# Mutations in an antibody Fv directed against Klebsiella PilZ

The target was the Klebsiella pilus assembly protein PilZ: MVQRRRDPRFRLRHEHEFFCHGRHKNGENYLFEIKDISDGGCALMTRSPNLKFLSHNAILKNAILALAEYGEITVDLVIKNVVMVTLDDNEKSDSYYQISCQFKFRHLDNKKRIEKVLLDLIMEAKRKKRV

The starting Fv, numbered sequentially along each chain, was: VH: DVQLKQSGSSLVQPSQSLSVTCTVSGFSLSEYATHWVRQSPGKGLEWLGVILWDGEAHYNAAFISRLSITKDNSKSQVFFKMNSLQARDTAIYYCARPSEPDNPFTAPAYWGQGTSVTVSS VL: DIQVTQTPSSLSASLGGKVTITCKTSQDINRLLAWYQHKPGKGPRLLIHYAKLKRPGIPSRFSGSGSGRDYSFSISNLEPEDIATYYCLQFVKFLTFGGGTKLEIK

This is the structural model for those sequences.
């Protein structure tokens, strides 16, 4: 279904530390971690989402993808799925929300910027593997 | 090219007003907020206020009684005015823009060259 | 009103060494914190935002960390060009700078 028709995804590791920052209509800031990214979307992670703004097909306008050395890219995010992920860690039960998003670009240049970032990430991963 | 160009250095008499014009290029004031920040020898960097894309201004409480920030989108100019200057207001004044539009509460990433203001004794 | 307490107010360190600067806030700011370098005659330079994300072109010897109310900034392998005053900034609601840390290298 949705997973079967998806762009190639680059899974981010701890060393990447990319974030998605924005403001809900009520003025509340959100800061999500980016778990993976592709040409057409991303998966985000947070422990404290404001779920009333994250319904299916809701739009997070002017979300900022903060991509460290690759700069910031502003996109609209169309929410596709929100799931609670439960982690079993020894005696503790822990959980977070994973948010699946599609990009909606207001400027075609930002789509090209995402594509370049993905290419650079892939090339960097290959270079580290050879070293 | 994102640029913020400020009017030149000023020598101001005590109790008089300071006016600084920030002329921007490479972006639209209807899309971005503009912050004002000063650097003084005694206090370092100090946030003074912001004017939003829609023209609404917000000020640091310590300055609100004597500070006015306005703009003209068609001229790409932001106007900073501060009244009742004293010797302690001697500082370098900066205009600055956030990295992205529609969120004035991202860290300012683009800065003007600064306007050195001296309040004579 | 969010208070930002930056320590120390000044530092002296040797070339090649490492320094750490701390910012504490009066409330949880959820990593909406930035670090700036300010040199005489130049505008402030944004080094790090979101507590630990380096801006493009910032050397790897600069780093940031922290969450909640407690944040740290470090410079390793100190170079002469690092002589500057460093500031943290909270950007949750409006802006508040820390008091600054003047770095000298001996």
């Amino acid at each position: 279904m949705v997973q079967r028709r998806r762009d190639p995804r680059f899974r981010l590791r701890h060393e990447h530390e990319f974030f998605c920052h924005g403001r809900h209509k009520n003025g509340e800031n959100y800061l999500f971690e980016i778990k993976d990214i592709s040409d057409g979307g991303c998966a985000l992670m947070t422990r404290s989402p404001n779920l009333k703004f994250l319904s299916h097909n809701a739009i997070l306008k002017n979300a900022i993808l903060a991509l460290a050395e690759y700069g910031e890219i502003t996109v609209d995010l169309v929410i596709k799925n929100v799931v609670m992920v439960t982690l079993d860690d020894n005696e503790k039960s822990d959980s977070y929300y994973q948010i699946s998003c599609q990009f909606k670009f207001r400027h075609l240049d930002n789509k090209k910027r995402i594509e370049k970032v993905l290419l650079d990430l892939i090339m960097e991963a290959k270079r580290k593997k050879r070293v | 090219d994102v640029q913020l160009k400020q009017s030149g250095s000023s020598l101001v008499q005590p109790s008089q007003s300071l006016s600084v014009t920030c002329t921007v290029s490479g972006f639209s004031l209807s899309e971005y907020a503009t912050h004002w920040v000063r650097q003084s020898p005694g206090k370092g960097l100090e946030w003074l206020g912001v004017i939003l894309w829609d023209g609404e201004a917000h000020y640091n409480a310590a300055f609100i009684s004597r500070l006015s920030i306005t703009k003209d989108n068609s001229k790409s100019q932001v106007f900073f005015k501060m009244n009742s200057l004293q010797a302690r207001d001697t500082a370098i004044y900066y205009c600055a823009r956030p990295s992205e539009p529609d969120n004035p509460f991202t860290a300012p990433a683009y800065w003007g060259q600064g306007t050195s203001v001296t309040v004579s004794s | 009103d969010i208070q930002v307490t930056q320590t120390p107010s000044s530092l002296s360190a040797s070339l090649g060494g490492k320094v750490t600067i701390t910012c504490k806030t009066s409330q949880d700011i959820n990593r909406l914190l930035a670090w700036y370098q300010h040199k005489p005659g130049k505008g402030p330079r944004l080094l790090i935002h979101y507590a630990k994300l380096k801006r493009p072109g910032i050397p790897s010897r600069f780093s940031g960390s922290g969450s909640g109310r407690d944040y740290s900034f470090s410079i390793s392998n100190l170079e002469p060009e690092d002589i500057a005053t460093y500031y943290c900034l909270q950007f949750v609601k409006f802006l508040t700078f820390g008091g600054g840390t003047k770095l000298e290298i001996k």

All structures and binding effects described here were predicted by computation, not measured.

1. Light-chain F91L was predicted to weaken binding relative to the starting Fv, which served as the baseline. In CDR-L3, F91 had only grazed target H21, and the leucine variant could not be placed reliably. So marginal a contact did not explain the loss, and phenylalanine was retained.

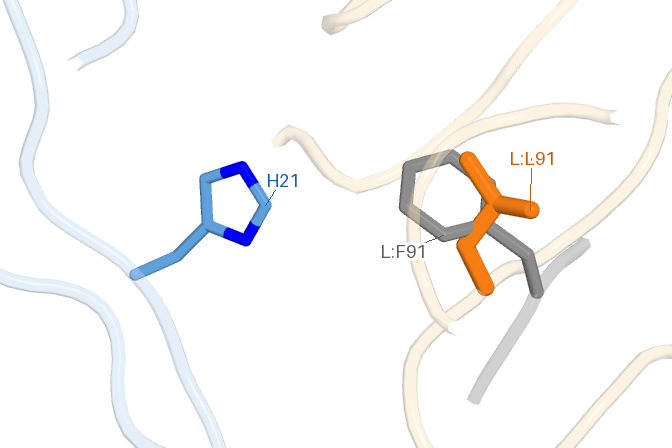
Light-chain F91L near target H21, with the old side chain in gray, the new one in orange and the target in blue. In every panel, a dashed line is a polar contact in that particular model; the text counts only contacts that most of the models share.

2. Heavy-chain E100P with light-chain L32H was predicted to bind more weakly and was set aside. In CDR-H3, E100 had packed against target I64 and E72 and hydrogen-bonded to T74, despite sharing the negative charge of E72. In CDR-L1, L32 had rested against target H21, N29 and L31. The new arrangement was uncertain. Proline cannot form a side-chain hydrogen bond and histidine is more polar than leucine, so either mutation could have been responsible.

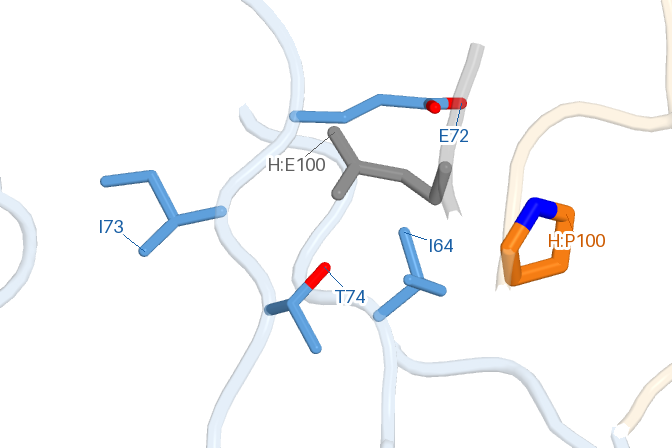
Heavy-chain E100P beside target I64, E72, I73 and T74.

3. Light-chain R31K/L53S weakened predicted binding, leaving the baseline unchanged. R31 in CDR-L1 had formed a salt bridge with target E33, while L53 in CDR-L2 had packed against target E17, F19, A66 and A68. No dependable pose emerged. Lysine preserves the charge whereas serine gives up hydrophobic bulk, making lost packing a plausible cause, although the mutations were not separated.

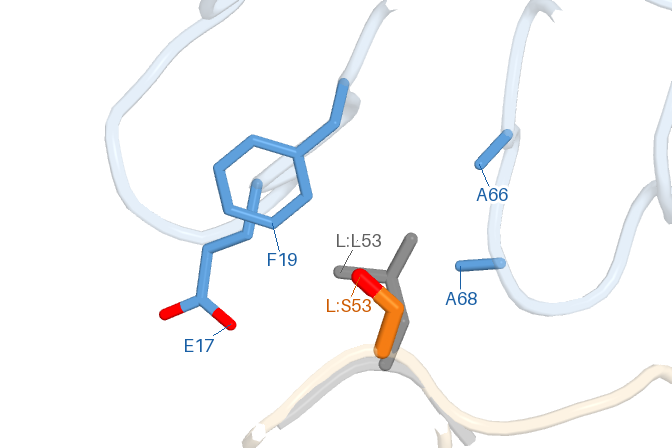
Light-chain L53S, laid onto the baseline pose, with target E17, F19, A66 and A68.

4. The light-chain N30Y/R31V design was also predicted to bind more weakly and was dropped. N30 had scarcely reached target L31, and valine could not reproduce the salt bridge from R31 to target E33. Without a reliable model of the new contacts, the added aromatic bulk in CDR-L1 could not be distinguished from the loss of arginine as the cause.

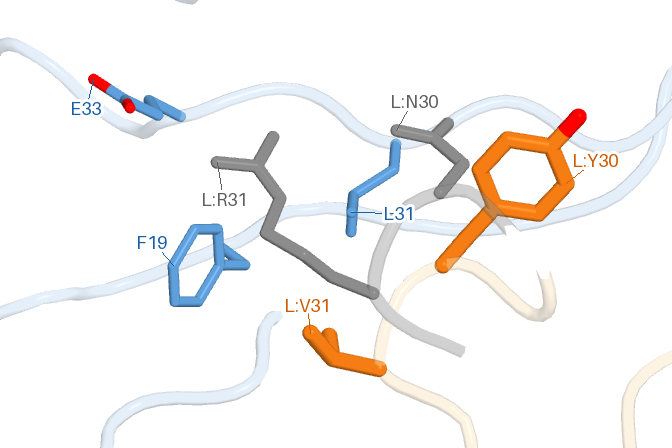
Light-chain N30Y/R31V near target F19, L31 and E33.

5. Combining heavy-chain S99Q with light-chain Y50W was predicted to weaken binding, and neither was kept. S99 in CDR-H3 had only brushed target E72, but Y50 in CDR-L2 had packed against target F19, H21, L31 and A66 and hydrogen-bonded to H21. Tryptophan is larger and lacks the hydroxyl, so it may have fitted poorly, though the uncertain pose and the accompanying glutamine left this open.

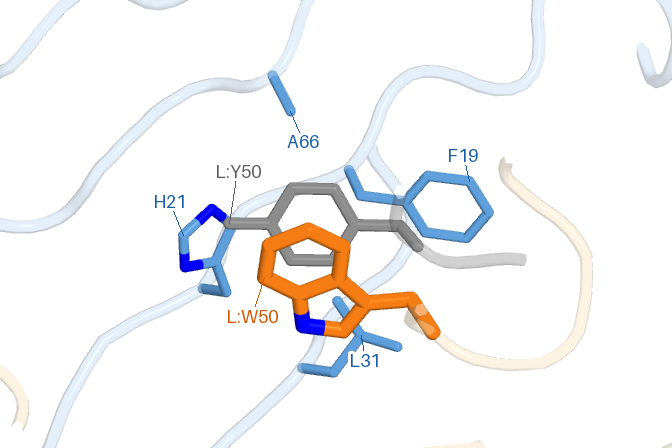
Light-chain Y50W among target F19, H21, L31 and A66.

6. Heavy-chain D102G was predicted to strengthen binding greatly and became the baseline. In CDR-H3, D102 had lightly touched target N62 and R106, and glycine merely grazed N62. The larger changes lay elsewhere. Heavy-chain S99 gained a hydrogen bond to target E72, while heavy-chain E100 gained packing against target I73 and a hydrogen bond to the T74 backbone, and its charge no longer lay close to that of E72. Light-chain R31 lost its salt bridge to target E33, and light-chain L32 its contact with target L31. Removing an acidic side chain and freeing the backbone may have let the loop settle more favorably.

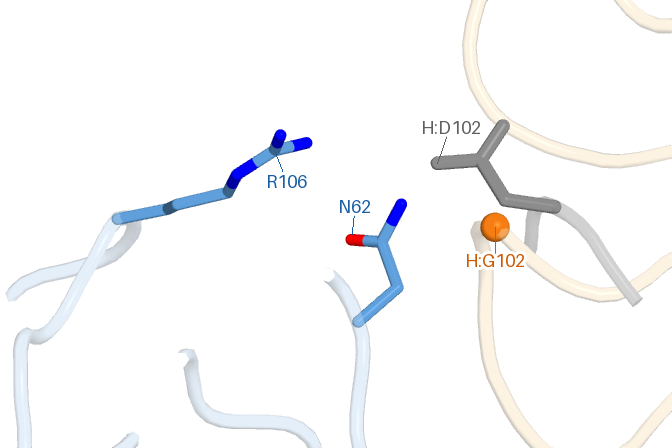
Heavy-chain D102G near target N62 and R106.

7. Heavy-chain N103Q/T106L was predicted to bind more tightly, and both mutations were carried forward. In the baseline CDR-H3, N103 had hydrogen-bonded to target R23. The longer glutamine kept that bond, added another to the target N62 backbone and packed against G22 and I64. Where T106 had only skimmed target H21 and I64, leucine packed against I64, a suitable hydrophobic partner. Target R23 also gained packing from heavy-chain P104 and backbone hydrogen bonds with heavy-chain F105 and light-chain F91. The benefit could not be assigned to either mutation alone.

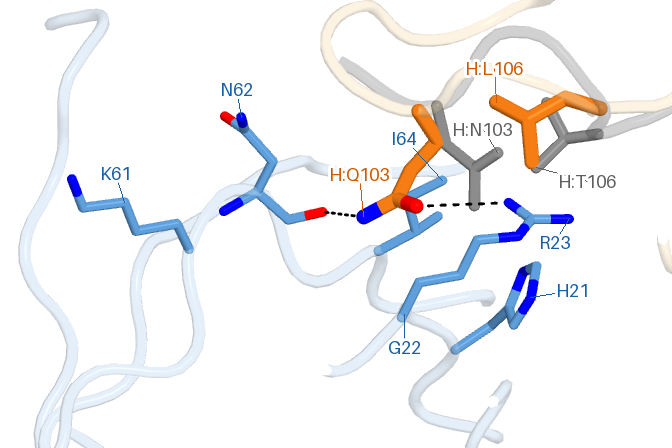
Heavy-chain N103Q/T106L with target H21, G22, R23, N62 and I64.

8. Light-chain Y50S was predicted to weaken binding severely and was rejected. Y50 had hydrogen-bonded to target H21 and lain against H21, L31 and A66. The variant could not be positioned with confidence, but this single mutation showed that a hydroxyl alone was insufficient. The ring probably both supplied packing and held the hydroxyl within reach of its partner.

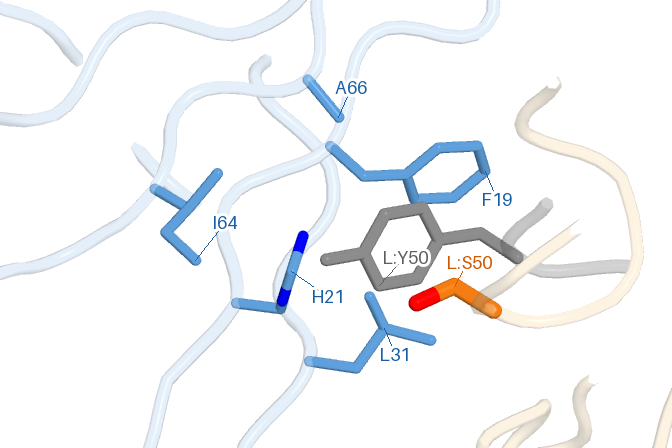
Light-chain Y50S among target F19, H21, L31, I64 and A66.

9. Light-chain F94L left predicted binding essentially unchanged and was not adopted. Neither side chain made a persistent target contact from this CDR-L3 position, consistent with its tolerance of a smaller hydrophobic residue.

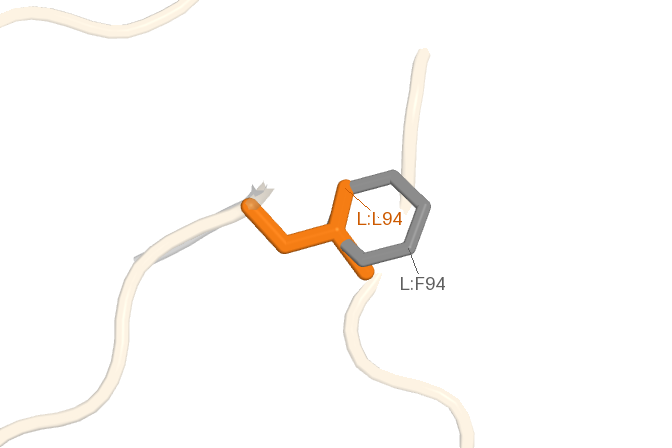
Light-chain F94L, with no target residue close enough to be drawn.

10. Heavy-chain L52A with light-chain R31I was predicted to strengthen binding, and both entered the baseline. Heavy-chain position 52, in CDR-H2, made no lasting target contact before or after. Light-chain R31 had by now packed against target L31, and isoleucine engaged both L31 and F19. A nonpolar side chain plausibly suited this patch, although an indirect contribution from the alanine could not be excluded. Heavy-chain P101 gained packing against target T74, while heavy-chain E100 again approached the like charge of target E72. The heavy chain also lost the S99 hydrogen bond to target E72 and the packing of E100 and Q103 against target I73 and I64, respectively.

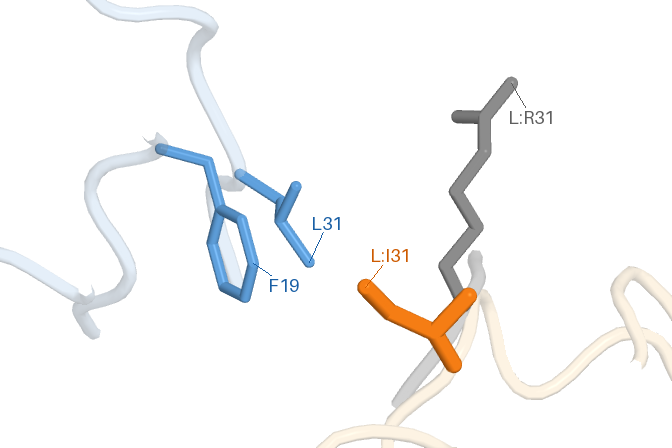
Light-chain R31I beside target F19 and L31.

11. Light-chain L32Y/Y50R was predicted to bind far more weakly, so the baseline stood. L32 had packed against target H21 and N29, and Y50 against target F19 and H21, with a hydrogen bond to the latter. The new contacts were unresolved. Tyrosine may have crowded the leucine's site, or the flexible, charged arginine may have substituted poorly for an aromatic ring.

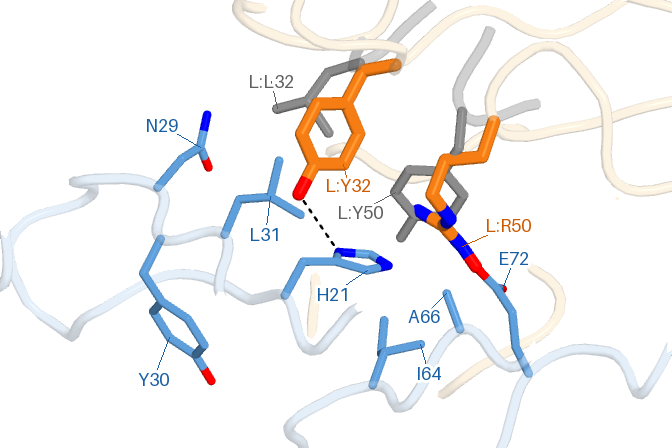
Light-chain L32Y/Y50R with target residues including H21, N29, L31 and A66.

12. Heavy-chain P104L with light-chain Y50G sharply weakened predicted binding and was discarded. P104 had made only glancing contact with target R23, though its rigidity may have shaped CDR-H3. Glycine removed the entire light-chain side chain that had engaged target F19 and H21. That loss offered a likely explanation, given the Y50S result, but no trustworthy pose was obtained and P104L may have contributed.

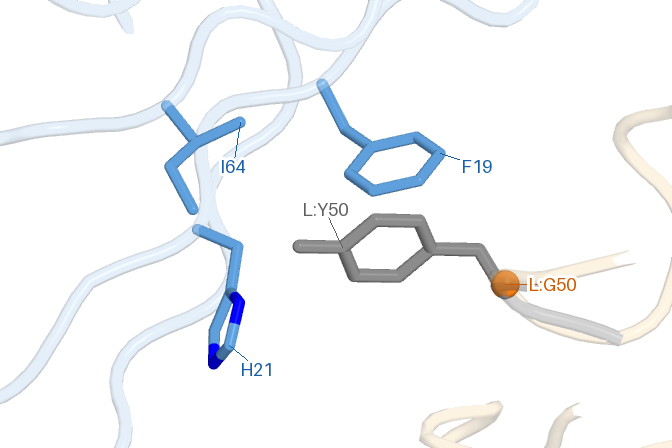
Light-chain Y50G, laid onto the baseline pose, with target F19, H21 and I64.

13. For heavy-chain Q103Y/L106I, much weaker binding was predicted, and neither mutation was retained. Q103 had hydrogen-bonded to target R23 and the N62 backbone, and L106 had packed against target I64. The variant's placement was uncertain. A bulky ring may have failed to reproduce the amide's bonds, or isoleucine, which branches nearer the backbone, may have disturbed the loop's fit.

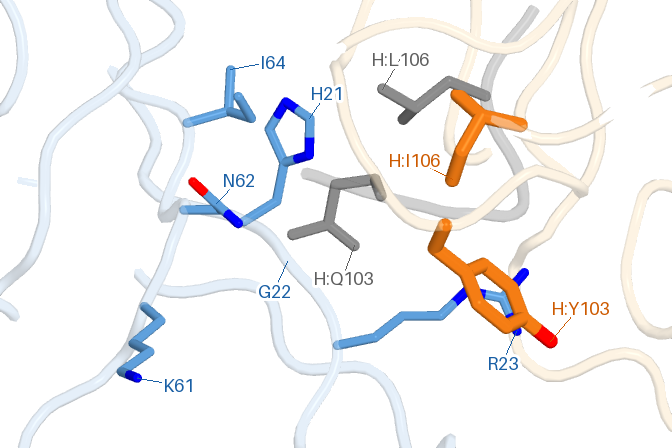
Heavy-chain Q103Y/L106I with target H21, G22, R23, N62 and I64.

14. Light-chain N30L/Y50W was predicted to bind much more weakly and was not kept. N30 had made minimal contact with target L31, whereas Y50 had packed against target F19 and H21 and hydrogen-bonded to H21. No reliable pose was found. As in design 5, the result suggested that aromatic character alone could not replace tyrosine, although tryptophan was never tested by itself.

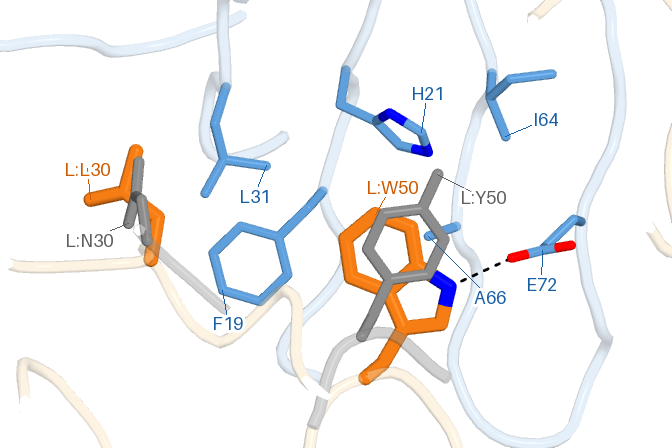
Light-chain N30L/Y50W with target residues including F19, H21, L31 and A66.

The best Fv overall was design 10, predicted to bind far more tightly than the start through a confidently modelled interface. It carried heavy-chain L52A/D102G/N103Q/T106L and light-chain R31I: VH: DVQLKQSGSSLVQPSQSLSVTCTVSGFSLSEYATHWVRQSPGKGLEWLGVIAWDGEAHYNAAFISRLSITKDNSKSQVFFKMNSLQARDTAIYYCARPSEPGQPFLAPAYWGQGTSVTVSS VL: DIQVTQTPSSLSASLGGKVTITCKTSQDINILLAWYQHKPGKGPRLLIHYAKLKRPGIPSRFSGSGSGRDYSFSISNLEPEDIATYYCLQFVKFLTFGGGTKLEIK

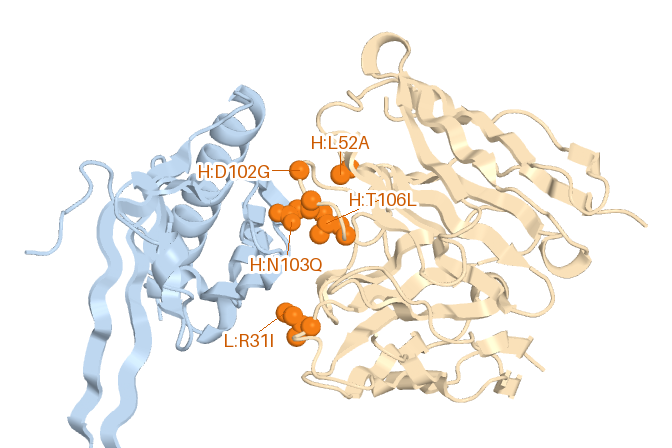
The final complex, with the target in pale blue, the binder in pale orange and side chains differing from the start as orange spheres.

On the light chain, the predictions favored aromatic and aliphatic cover for the target strand residues F19, H21 and L31. The clearest requirement was tyrosine at light-chain position 50, combining ring packing with a hydrogen bond to target H21, supported by nonpolar light-chain I31, L32 and L53. Around this patch, light-chain K52 and R55 supplied positive charges for target E17 and E72, respectively, and light-chain H49 hydrogen-bonded to E72.

On the heavy chain, they favored glycine at 102, a long amide at 103 to reach target R23 and the N62 backbone, and leucine at 106 against target I64, with E100 retained to hydrogen-bond to target T74. Backbone hydrogen bonds from heavy-chain F105 and light-chain F91 and V92 further held target R23. The predictions disfavored replacing light-chain Y50 or shortening light-chain F91 to leucine. On the less certain evidence of paired mutations, they also argued against heavy-chain E100P and Q103Y/L106I, a ring at light-chain position 32 and serine at light-chain position 53.